Substitutions in a nanobody against an ANR family transcriptional regulator

The target is an ANR family transcriptional regulator from Budvicia aquatica: MMSQRVLTWSGSNYSELARVAAEKERAHDWVEAITQWEQAAYMAKFPENRAWATARAEACRHRCAQTRRGLT

Starting nanobody, numbered sequentially along the chain: QVQLVESGGGLVQAGDSLRVSCAGSGFTSRNTVVGWFRQAPGKEREFVASITYGGFSKYADSVRGRFTISRDNAESMMYLQMNSLKPEDTAVYYCAALSLLYSSSPGESGYKYWGQGTQVTVSS

A model of the two together, with the target as the first chain:
């Protein structure tokens, strides 16, 4: 039964977390974007969503590291 | 470095409530999931509940609706409120931590830091 609800994307924790993560990423709020993408990956029920959120979190970590090195 | 210490276990009657706690030095990192596992004698260790830094939780079906996990990031504490306890809840309860930074698996094998456990015994 759990798989049916996850398949619908009906405002599950993943969908909401991913939306917020993408918003933070677009705003270059890297620390918050990383946090939200990592939580989305953990809550994801489908491997495709977990892989996507994991990749986005890694991308945000890379951008965060570039910004911090550039500021120091 | 994550160090985990459980407390609050004990002997209770069926139907009672009990709260177990986990103190975790350094587990307040934003990428840390903390959780509870339990192991009854002669059985495999099983997942009970977990909670992310932002407060998103998962529960095993056997405890959903009866147990509530929470965490206090400021105090580096995690709690498991256990209501409507049954004899089958009798087990050693382990606090555990997983780093999302280096884990591709959210299952038990991804939890790298473990406490020593606290005994919960529910008599009928």
């Amino acid at each position: 039964m759990m798989s049916q609800r996850v398949l619908t994307w009906s405002g599950s924790n993943y969908s909401e977390l991913a939306r917020v993560a993408a918003e933070k990423e677009r705003a270059h709020d890297w620390v918050e974007a990383i946090t939200q993408w990592e939580q989305a990956a953990y809550m994801a029920k489908f491997p495709e969503n977990r892989a996507w959120a994991t990749a986005r979190a890694e991308a945000c970590r890379h951008r965060c590291a570039q910004t911090r090195r550039g500021l120091t | 470095q994550v160090q985990l210490v459980e407390s609050g276990g004990g002997l209770v009657q069926a139907g009672d409530s009990l709260r177990v706690s986990c103190a975790g030095s350094g587990f307040t990192s934003r990428n840390t999931v903390v959780g509870w596992f339990r192991q009854a004698p002669g059985k495999e260790r099983e997942f009970v509940a977990s909670i992310t830094y932002g407060g998103f939780s998962k529960y095993a079906d056997s405890v959903r609706g009866r147990f509530t996990i929470s965490r206090d990031n400021a105090e580096s504490m995690m709690y498991l409120q256990m209501n409507s306890l049954k004899p089958e809840d009798t087990a050693v309860y382990y606090c555990a931590a997983l780093s999302l930074l280096y884990s591709s698996s959210p299952g038990e094998s991804g939890y790298k830091y473990w406490g020593q456990g606290t005994q919960v015994t529910v008599s009928s």

Every structure and outcome here is a computed view of the interface, with no laboratory measurement behind it.

1. Lys58Glu, in CDR2 of the starting design, is predicted to diminish binding. The parent's lysine lies against target Tyr42 and Met43 and hydrogen bonds to the Tyr42 backbone. The variant cannot be placed reliably, but glutamate is shorter and cannot donate that bond, which may explain the loss.

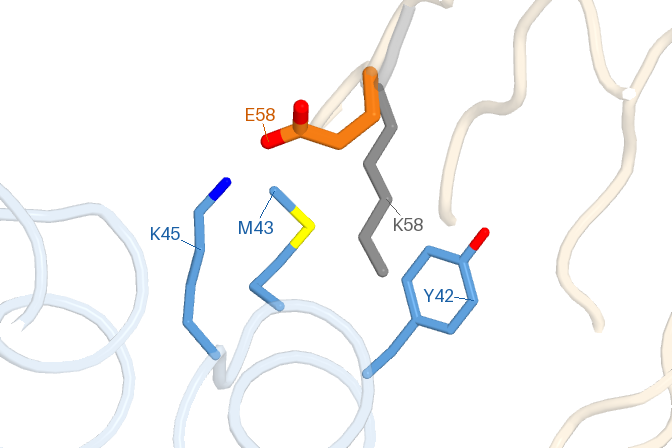
Lys58Glu overlaid on the parent's pose, with the old side chain gray, the new one orange, and target Tyr42, Met43 and Lys45 blue. Only one of the repeated predictions is pictured each time, with dashes for its possible hydrogen bonds; the description keeps to bonds found in a majority of the models.

2. Val33Trp, in CDR1, has a strongly negative predicted effect. Valine rests against target Tyr42, whereas tryptophan leaves the binding mode uncertain. The large indole probably needs more room than this spot offers.

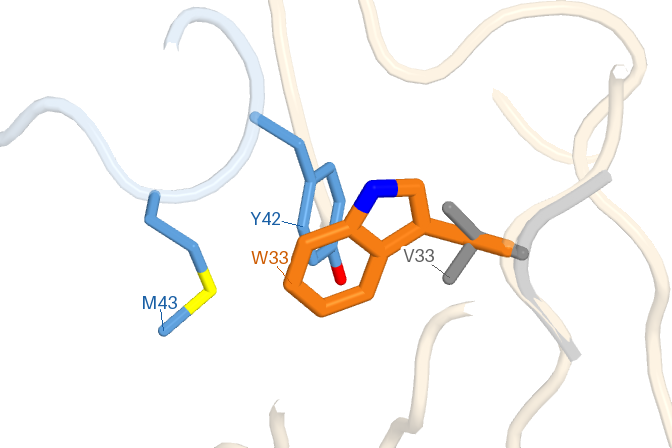
Val33Trp superimposed on the parent's pose, beside target Tyr42 and Met43.

3. With Tyr53Phe, Gly54Asp and Phe56Tyr together in CDR2, predicted binding is reduced. In the parent, Tyr53 grazes target Gln39, the Gly54 backbone hydrogen bonds to it, and Phe56 covers target Asn13, Leu17 and Met43. Extra polarity may suit this partly hydrophobic patch poorly, though there is no dependable structure to check.

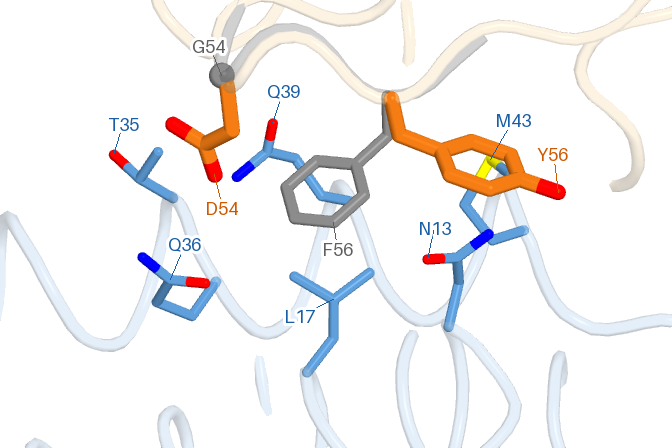
Phe56Tyr and Gly54Asp laid onto the parent's pose, near target Asn13, Leu17, Gln39 and Met43.

4. Thr52Ile in CDR2 and Leu101Arg in CDR3 are predicted to boost binding, and this variant becomes the parent. Isoleucine gives up threonine's hydrogen bond to target Gln39 but extends its packing from target Gln39 and Tyr42 to Leu17 and Met43, natural partners for a nonpolar side chain. Arg101 forms a salt bridge with target Glu38, while bringing a like charge near target Arg61, which leucine simply leans on. Elsewhere, binder Leu100 gains contact with target Gln39 and binder Arg30 loses its hydrogen bond to target Thr35. Either substitution could supply the benefit.

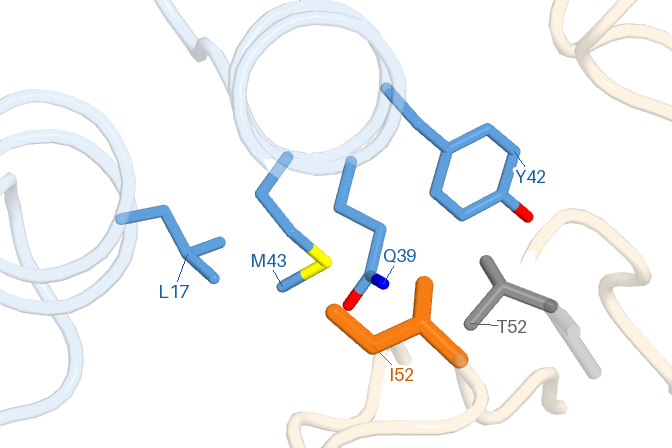
Thr52Ile among target Leu17, Gln39, Tyr42 and Met43.

5. The CDR2 substitutions Tyr53Trp, Gly55Ser and Ser57Pro greatly reduce predicted binding. The original residues touch the target lightly at most, and the variant has no trustworthy placement, so contacts do not explain the result. Removing a glycine and adding a proline could distort the loop.

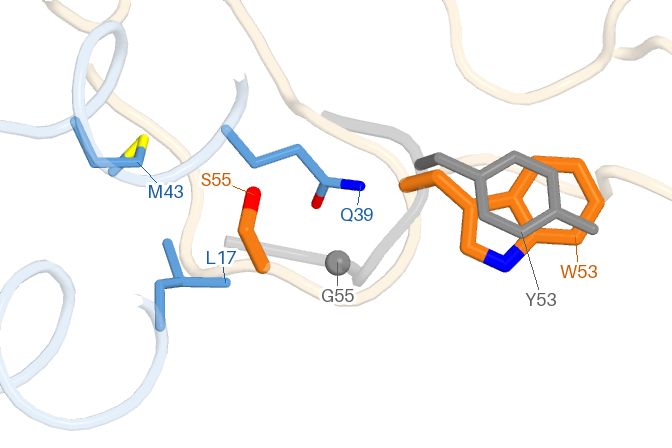
Tyr53Trp and Gly55Ser overlaid on the parent's pose, with target Leu17, Gln39 and Met43.

6. For Arg30Lys and Val33Trp in CDR1, plus Ser50Val and Phe56Asp in CDR2, the predicted effect is strongly negative. The parent's Arg30 pairs with target Glu32, its Ser50 hydrogen bonds to target Tyr42, and its Phe56 covers the patch around target Leu17. No convincing complex emerges for the variant. Valine lacks serine's hydroxyl and aspartate is a poor stand-in for an aromatic ring, but Val33Trp, damaging alone in step 2, could be sufficient.

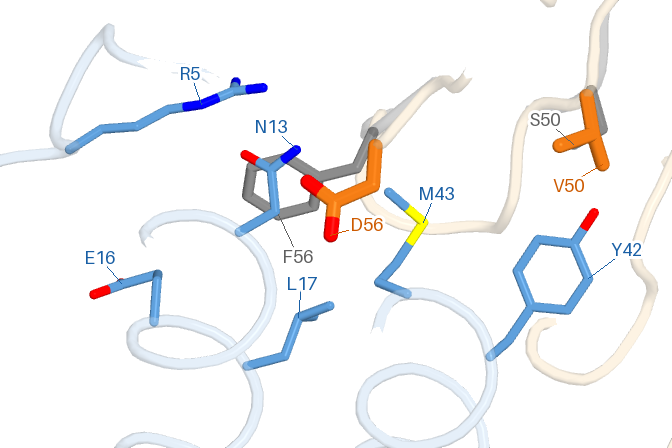
Phe56Asp and Ser50Val laid onto the parent's pose, near target Asn13, Leu17, Tyr42 and Met43.

7. Leu100Tyr, in CDR3, is predicted to diminish binding sharply. Leucine nestles against target Glu38, Gln39 and Tyr42, while the tyrosine variant's position is uncertain. A longer, rigid ring with a polar tip may not fit where the branched aliphatic side chain does.

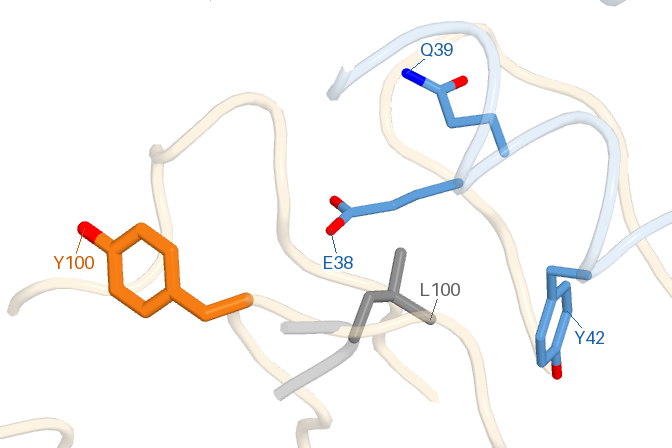
Leu100Tyr beside target Glu38, Gln39 and Tyr42.

8. Pairing Lys58Arg in CDR2 with Ser99Arg in CDR3 has a negative predicted effect, so the step 4 design remains the parent. Arg58 still lies against target Tyr42 and Met43 but lacks lysine's hydrogen bond to the Tyr42 backbone, and binder Gly54 loses its bond to target Gln39. Position 99 makes no consistent contact either way. The missing bonds are a plausible cost in this particular background.

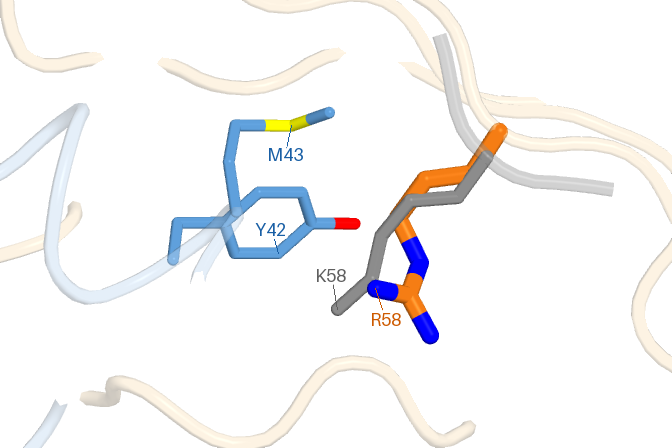
Lys58Arg with target Tyr42 and Met43.

9. Gly54Asn and Ser57Ala in CDR2, with Ser99Arg and Tyr111Phe in CDR3, improve predicted binding, and all are carried forward. Asn54 trades glycine's backbone bond to target Gln39 for packing against target Leu17 and a hydrogen bond to target Gln36. Ala57 stays peripheral, Arg99 has no steady partner, and Phe111 gives up the hydrogen bond to target Tyr42. The new contacts point toward Asn54, although this step does not isolate it.

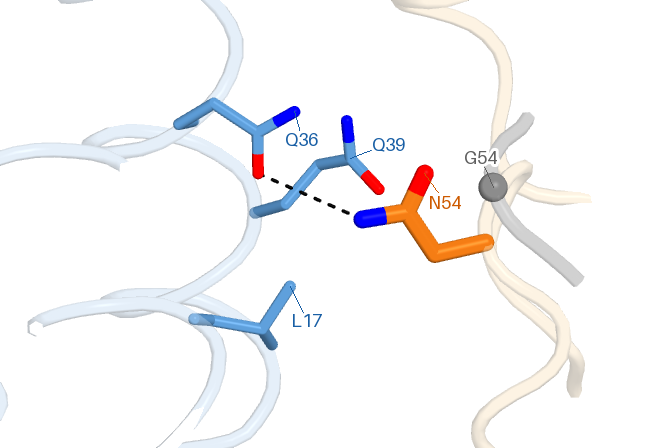
Gly54Asn near target Leu17, Gln36 and Gln39.

10. Ser29Phe in CDR1, with Lys58Arg and Tyr59Lys in CDR2, is predicted to boost binding, giving a new parent. Arg58 now hydrogen bonds to the backbones of both target Tyr42 and Met43, while positions 29 and 59 make no consistent contact. The nanobody also shifts: its Arg30 backbone bonds to target Gln39, its Asn31 bonds to target Thr35, and its Val33 reaches Gln39. In exchange, binder Asn54 loses its step 9 contacts and binder Phe56 leaves target Met43. Comparison with step 8 suggests that the value of Arg58 depends on its surroundings.

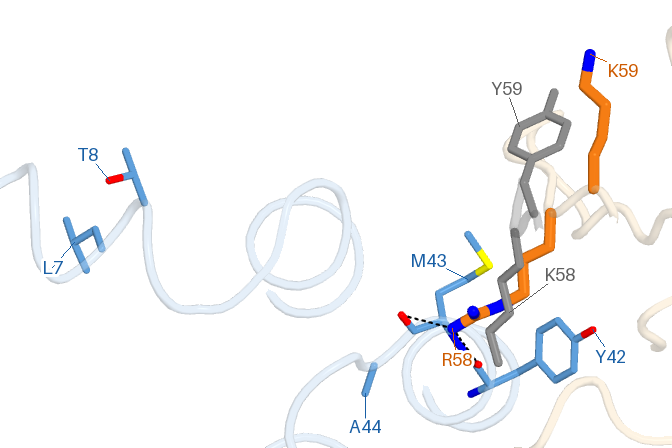
Lys58Arg and Tyr59Lys with target Leu7, Thr8, Tyr42, Met43 and Ala44.

11. With Val33Phe in CDR1 and Phe56Met in CDR2, predicted binding is much reduced. The parent's Val33 fits against target Gln39 and Tyr42, and its Phe56 against target Asn13 and Leu17; the variant's contacts cannot be read reliably. Crowding at position 33 would agree with step 2, though losing the ring at 56 may also matter.

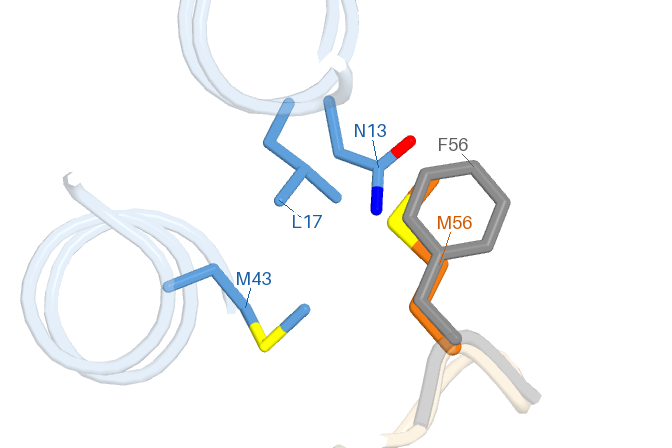
Phe56Met superimposed on the parent's pose, beside target Asn13, Leu17 and Met43.

12. Ile52Ser, in CDR2, has a large negative predicted effect. Isoleucine fills the space between target Leu17, Gln39, Tyr42 and Met43, and with serine no well-defined binding mode remains. A small polar side chain probably leaves this central, largely hydrophobic surface poorly covered.

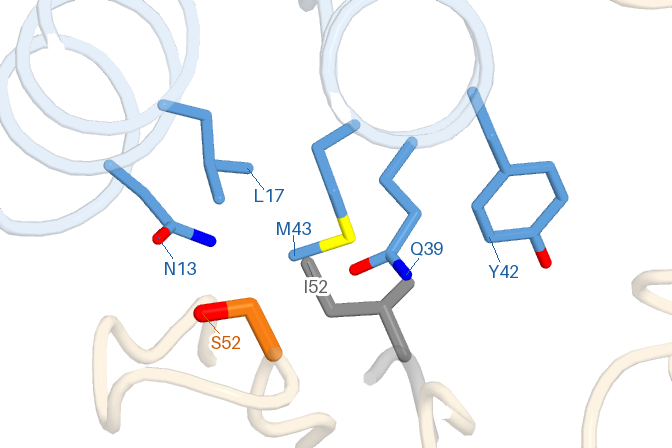
Ile52Ser among target Asn13, Leu17, Gln39, Tyr42 and Met43.

13. Tyr53Phe and Arg58Tyr, both in CDR2, are predicted to diminish binding greatly. In this parent, Tyr53 lies along target Leu17, Gln36 and Gln39 and bonds to Gln39 through its backbone, while Arg58 bonds to the target backbone at Tyr42 and Met43. The variant's placement is unresolved. Phenylalanine could in principle keep the contacts at 53, so losing arginine's hydrogen bond donors seems the likelier cause, but the two are not separated.

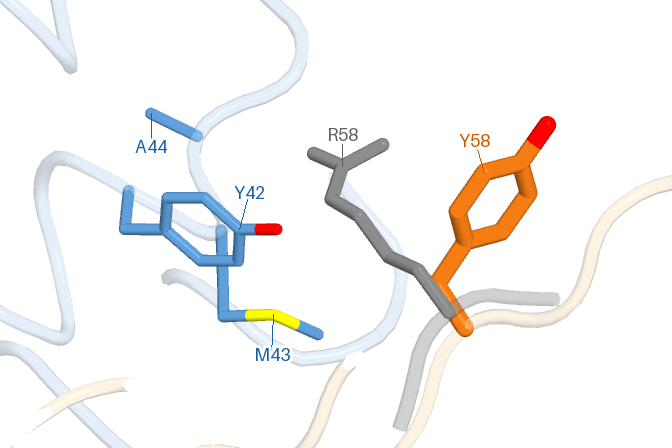
Arg58Tyr overlaid on the parent's pose, with target Tyr42, Met43 and Ala44.

14. For Thr32Tyr, in CDR1, the predicted effect is positive, and the substitution is kept. Both side chains only brush target Gln39, so direct contact does not explain the gain. The pose changes, however, adding backbone hydrogen bonds from binder Asn31 to target Gln39 and from binder framework Ile69 to target Gln4, plus a salt bridge between binder Arg99 and target Glu38. Tyrosine may act indirectly by altering how the loops sit.

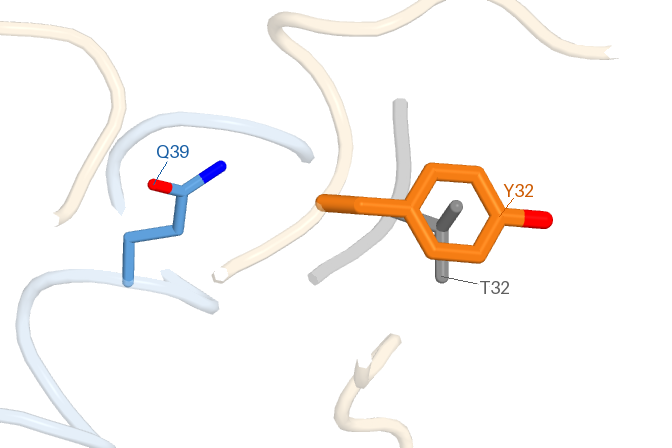
Thr32Tyr next to target Gln39.

15. Combining Asn54Gly and Lys59Tyr in CDR2 with Ser104Thr and Phe111Tyr in CDR3 sharply reduces predicted binding. Gly54 regains its backbone bond to target Gln39, Thr104 meets target Thr54, and binder Leu100 picks up Gln39. Position 59 loses target Val6, and Tyr111 only skims target Tyr42. As the nanobody moves, its Arg30 and Asn31 lose their backbone bonds to Gln39, and Asn31 lets go of target Thr35. These CDR1 losses appear to outweigh the gains.

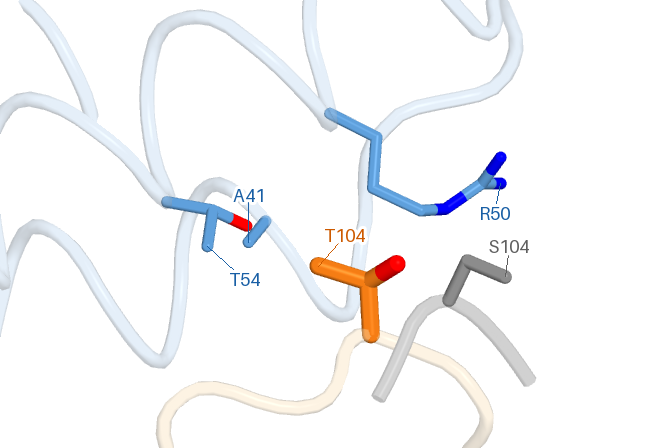
Ser104Thr with target Ala41, Arg50 and Thr54.

16. Ser50Asn and Tyr53Arg in CDR2, with Ser104Gly in CDR3, have a strongly negative predicted effect. The parent's Ser50 touches and hydrogen bonds to target Tyr42, its Tyr53 rests on target Gln36 and Gln39, and its Ser104 grazes target Arg50. Without a reliable variant structure, crowding at 50 and lost aromatic packing at 53 are only possible explanations.

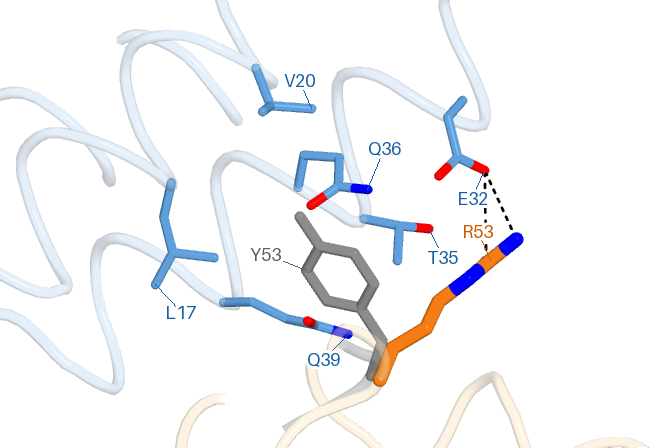
Tyr53Arg near target Leu17, Val20, Glu32, Thr35, Gln36 and Gln39.

17. Arg30Ile in CDR1 and Leu98Asp in CDR3 are predicted to diminish binding severely. Arg30 forms a salt bridge with target Glu32 and a backbone bond to target Gln39, while Leu98 sits against target Tyr42. The variant settles into no clear arrangement. Isoleucine cannot keep the salt bridge, and aspartate puts a charge at a nonpolar contact, so either could be responsible.

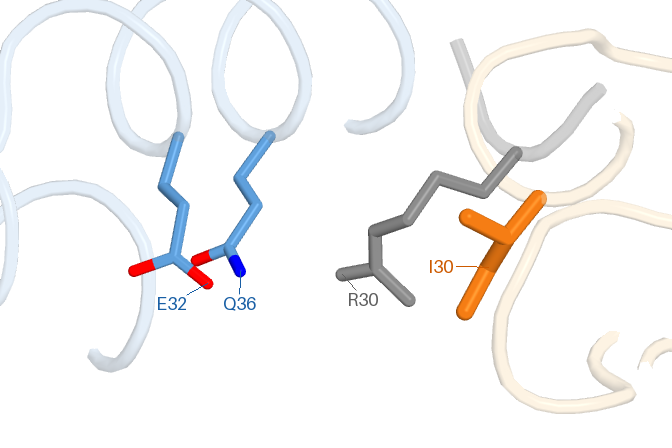
Arg30Ile beside target Glu32 and Gln36.

18. With Asn54Gly alone, in CDR2, predicted binding is greatly reduced. The parent's asparagine only grazes target Arg5 and Leu17, whereas glycine bonds to target Gln39 through its backbone, and binder Phe56 regains target Met43. Yet the nanobody shifts and loses the same CDR1 hydrogen bonds as in step 15. Glycine seems to favor a pose in which position 54 engages Gln39 at the expense of CDR1, which could account for that earlier result too.

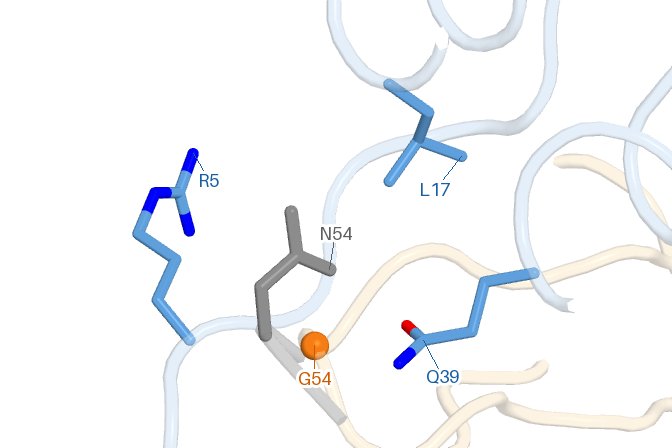
Asn54Gly with target Arg5, Leu17 and Gln39.

The best design is the step 14 variant, whose predicted binding is far better than that of the start and whose interface is modelled with confidence. It carries Ser29Phe, Thr32Tyr, Thr52Ile, Gly54Asn, Ser57Ala, Lys58Arg, Tyr59Lys, Ser99Arg, Leu101Arg and Tyr111Phe.

Its sequence is: QVQLVESGGGLVQAGDSLRVSCAGSGFTFRNYVVGWFRQAPGKEREFVASIIYNGFARKADSVRGRFTISRDNAESMMYLQMNSLKPEDTAVYYCAALRLRYSSSPGESGFKYWGQGTQVTVSS

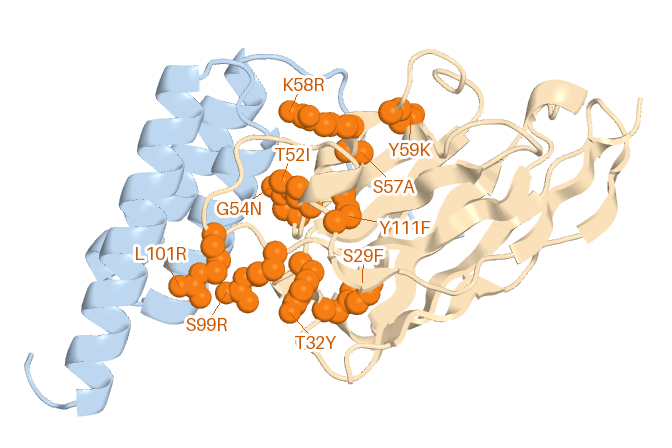
The whole final complex, with the target pale blue, the binder pale orange, and side chains that differ from the start as orange spheres.

The predictions favor a binder that surrounds target Tyr42 and Gln39 and extends onto Leu17 and Met43. Around Tyr42 they favor compact, mostly nonpolar binder side chains: Val33, Ile52, Leu98, Leu100 and Pro106, with Ser50 supplying a hydrogen bond. Single substitutions support valine at 33, isoleucine at 52 and leucine at 100 most directly. Aromatic rings sit alongside, with binder Tyr53 on target Gln36 and Gln39 and binder Phe56 on target Arg5, Leu7, Asn13 and Leu17. A long, positively charged side chain appears to suit position 58, where the final arginine lies against target Trp9, Tyr42 and Met43.

In the favored pose, binder Arg30 and Arg99 pair with target Glu32 and Glu38, and CDR1 hydrogen bonds to target Gln39 and Thr35. Binder Arg101 ends up near target Arg61 without its earlier salt bridge, so its value is unclear. Binder Tyr32 and Asn54 are both favored despite scant contact, probably because they help set this pose.

The predictions argue against bulky rings at binder positions 33 and 100, a small polar residue at 52, and a return to glycine at 54. They also disfavor glutamate at 58 and, less certainly because other substitutions accompany it, aspartate at 54, 56 or 98.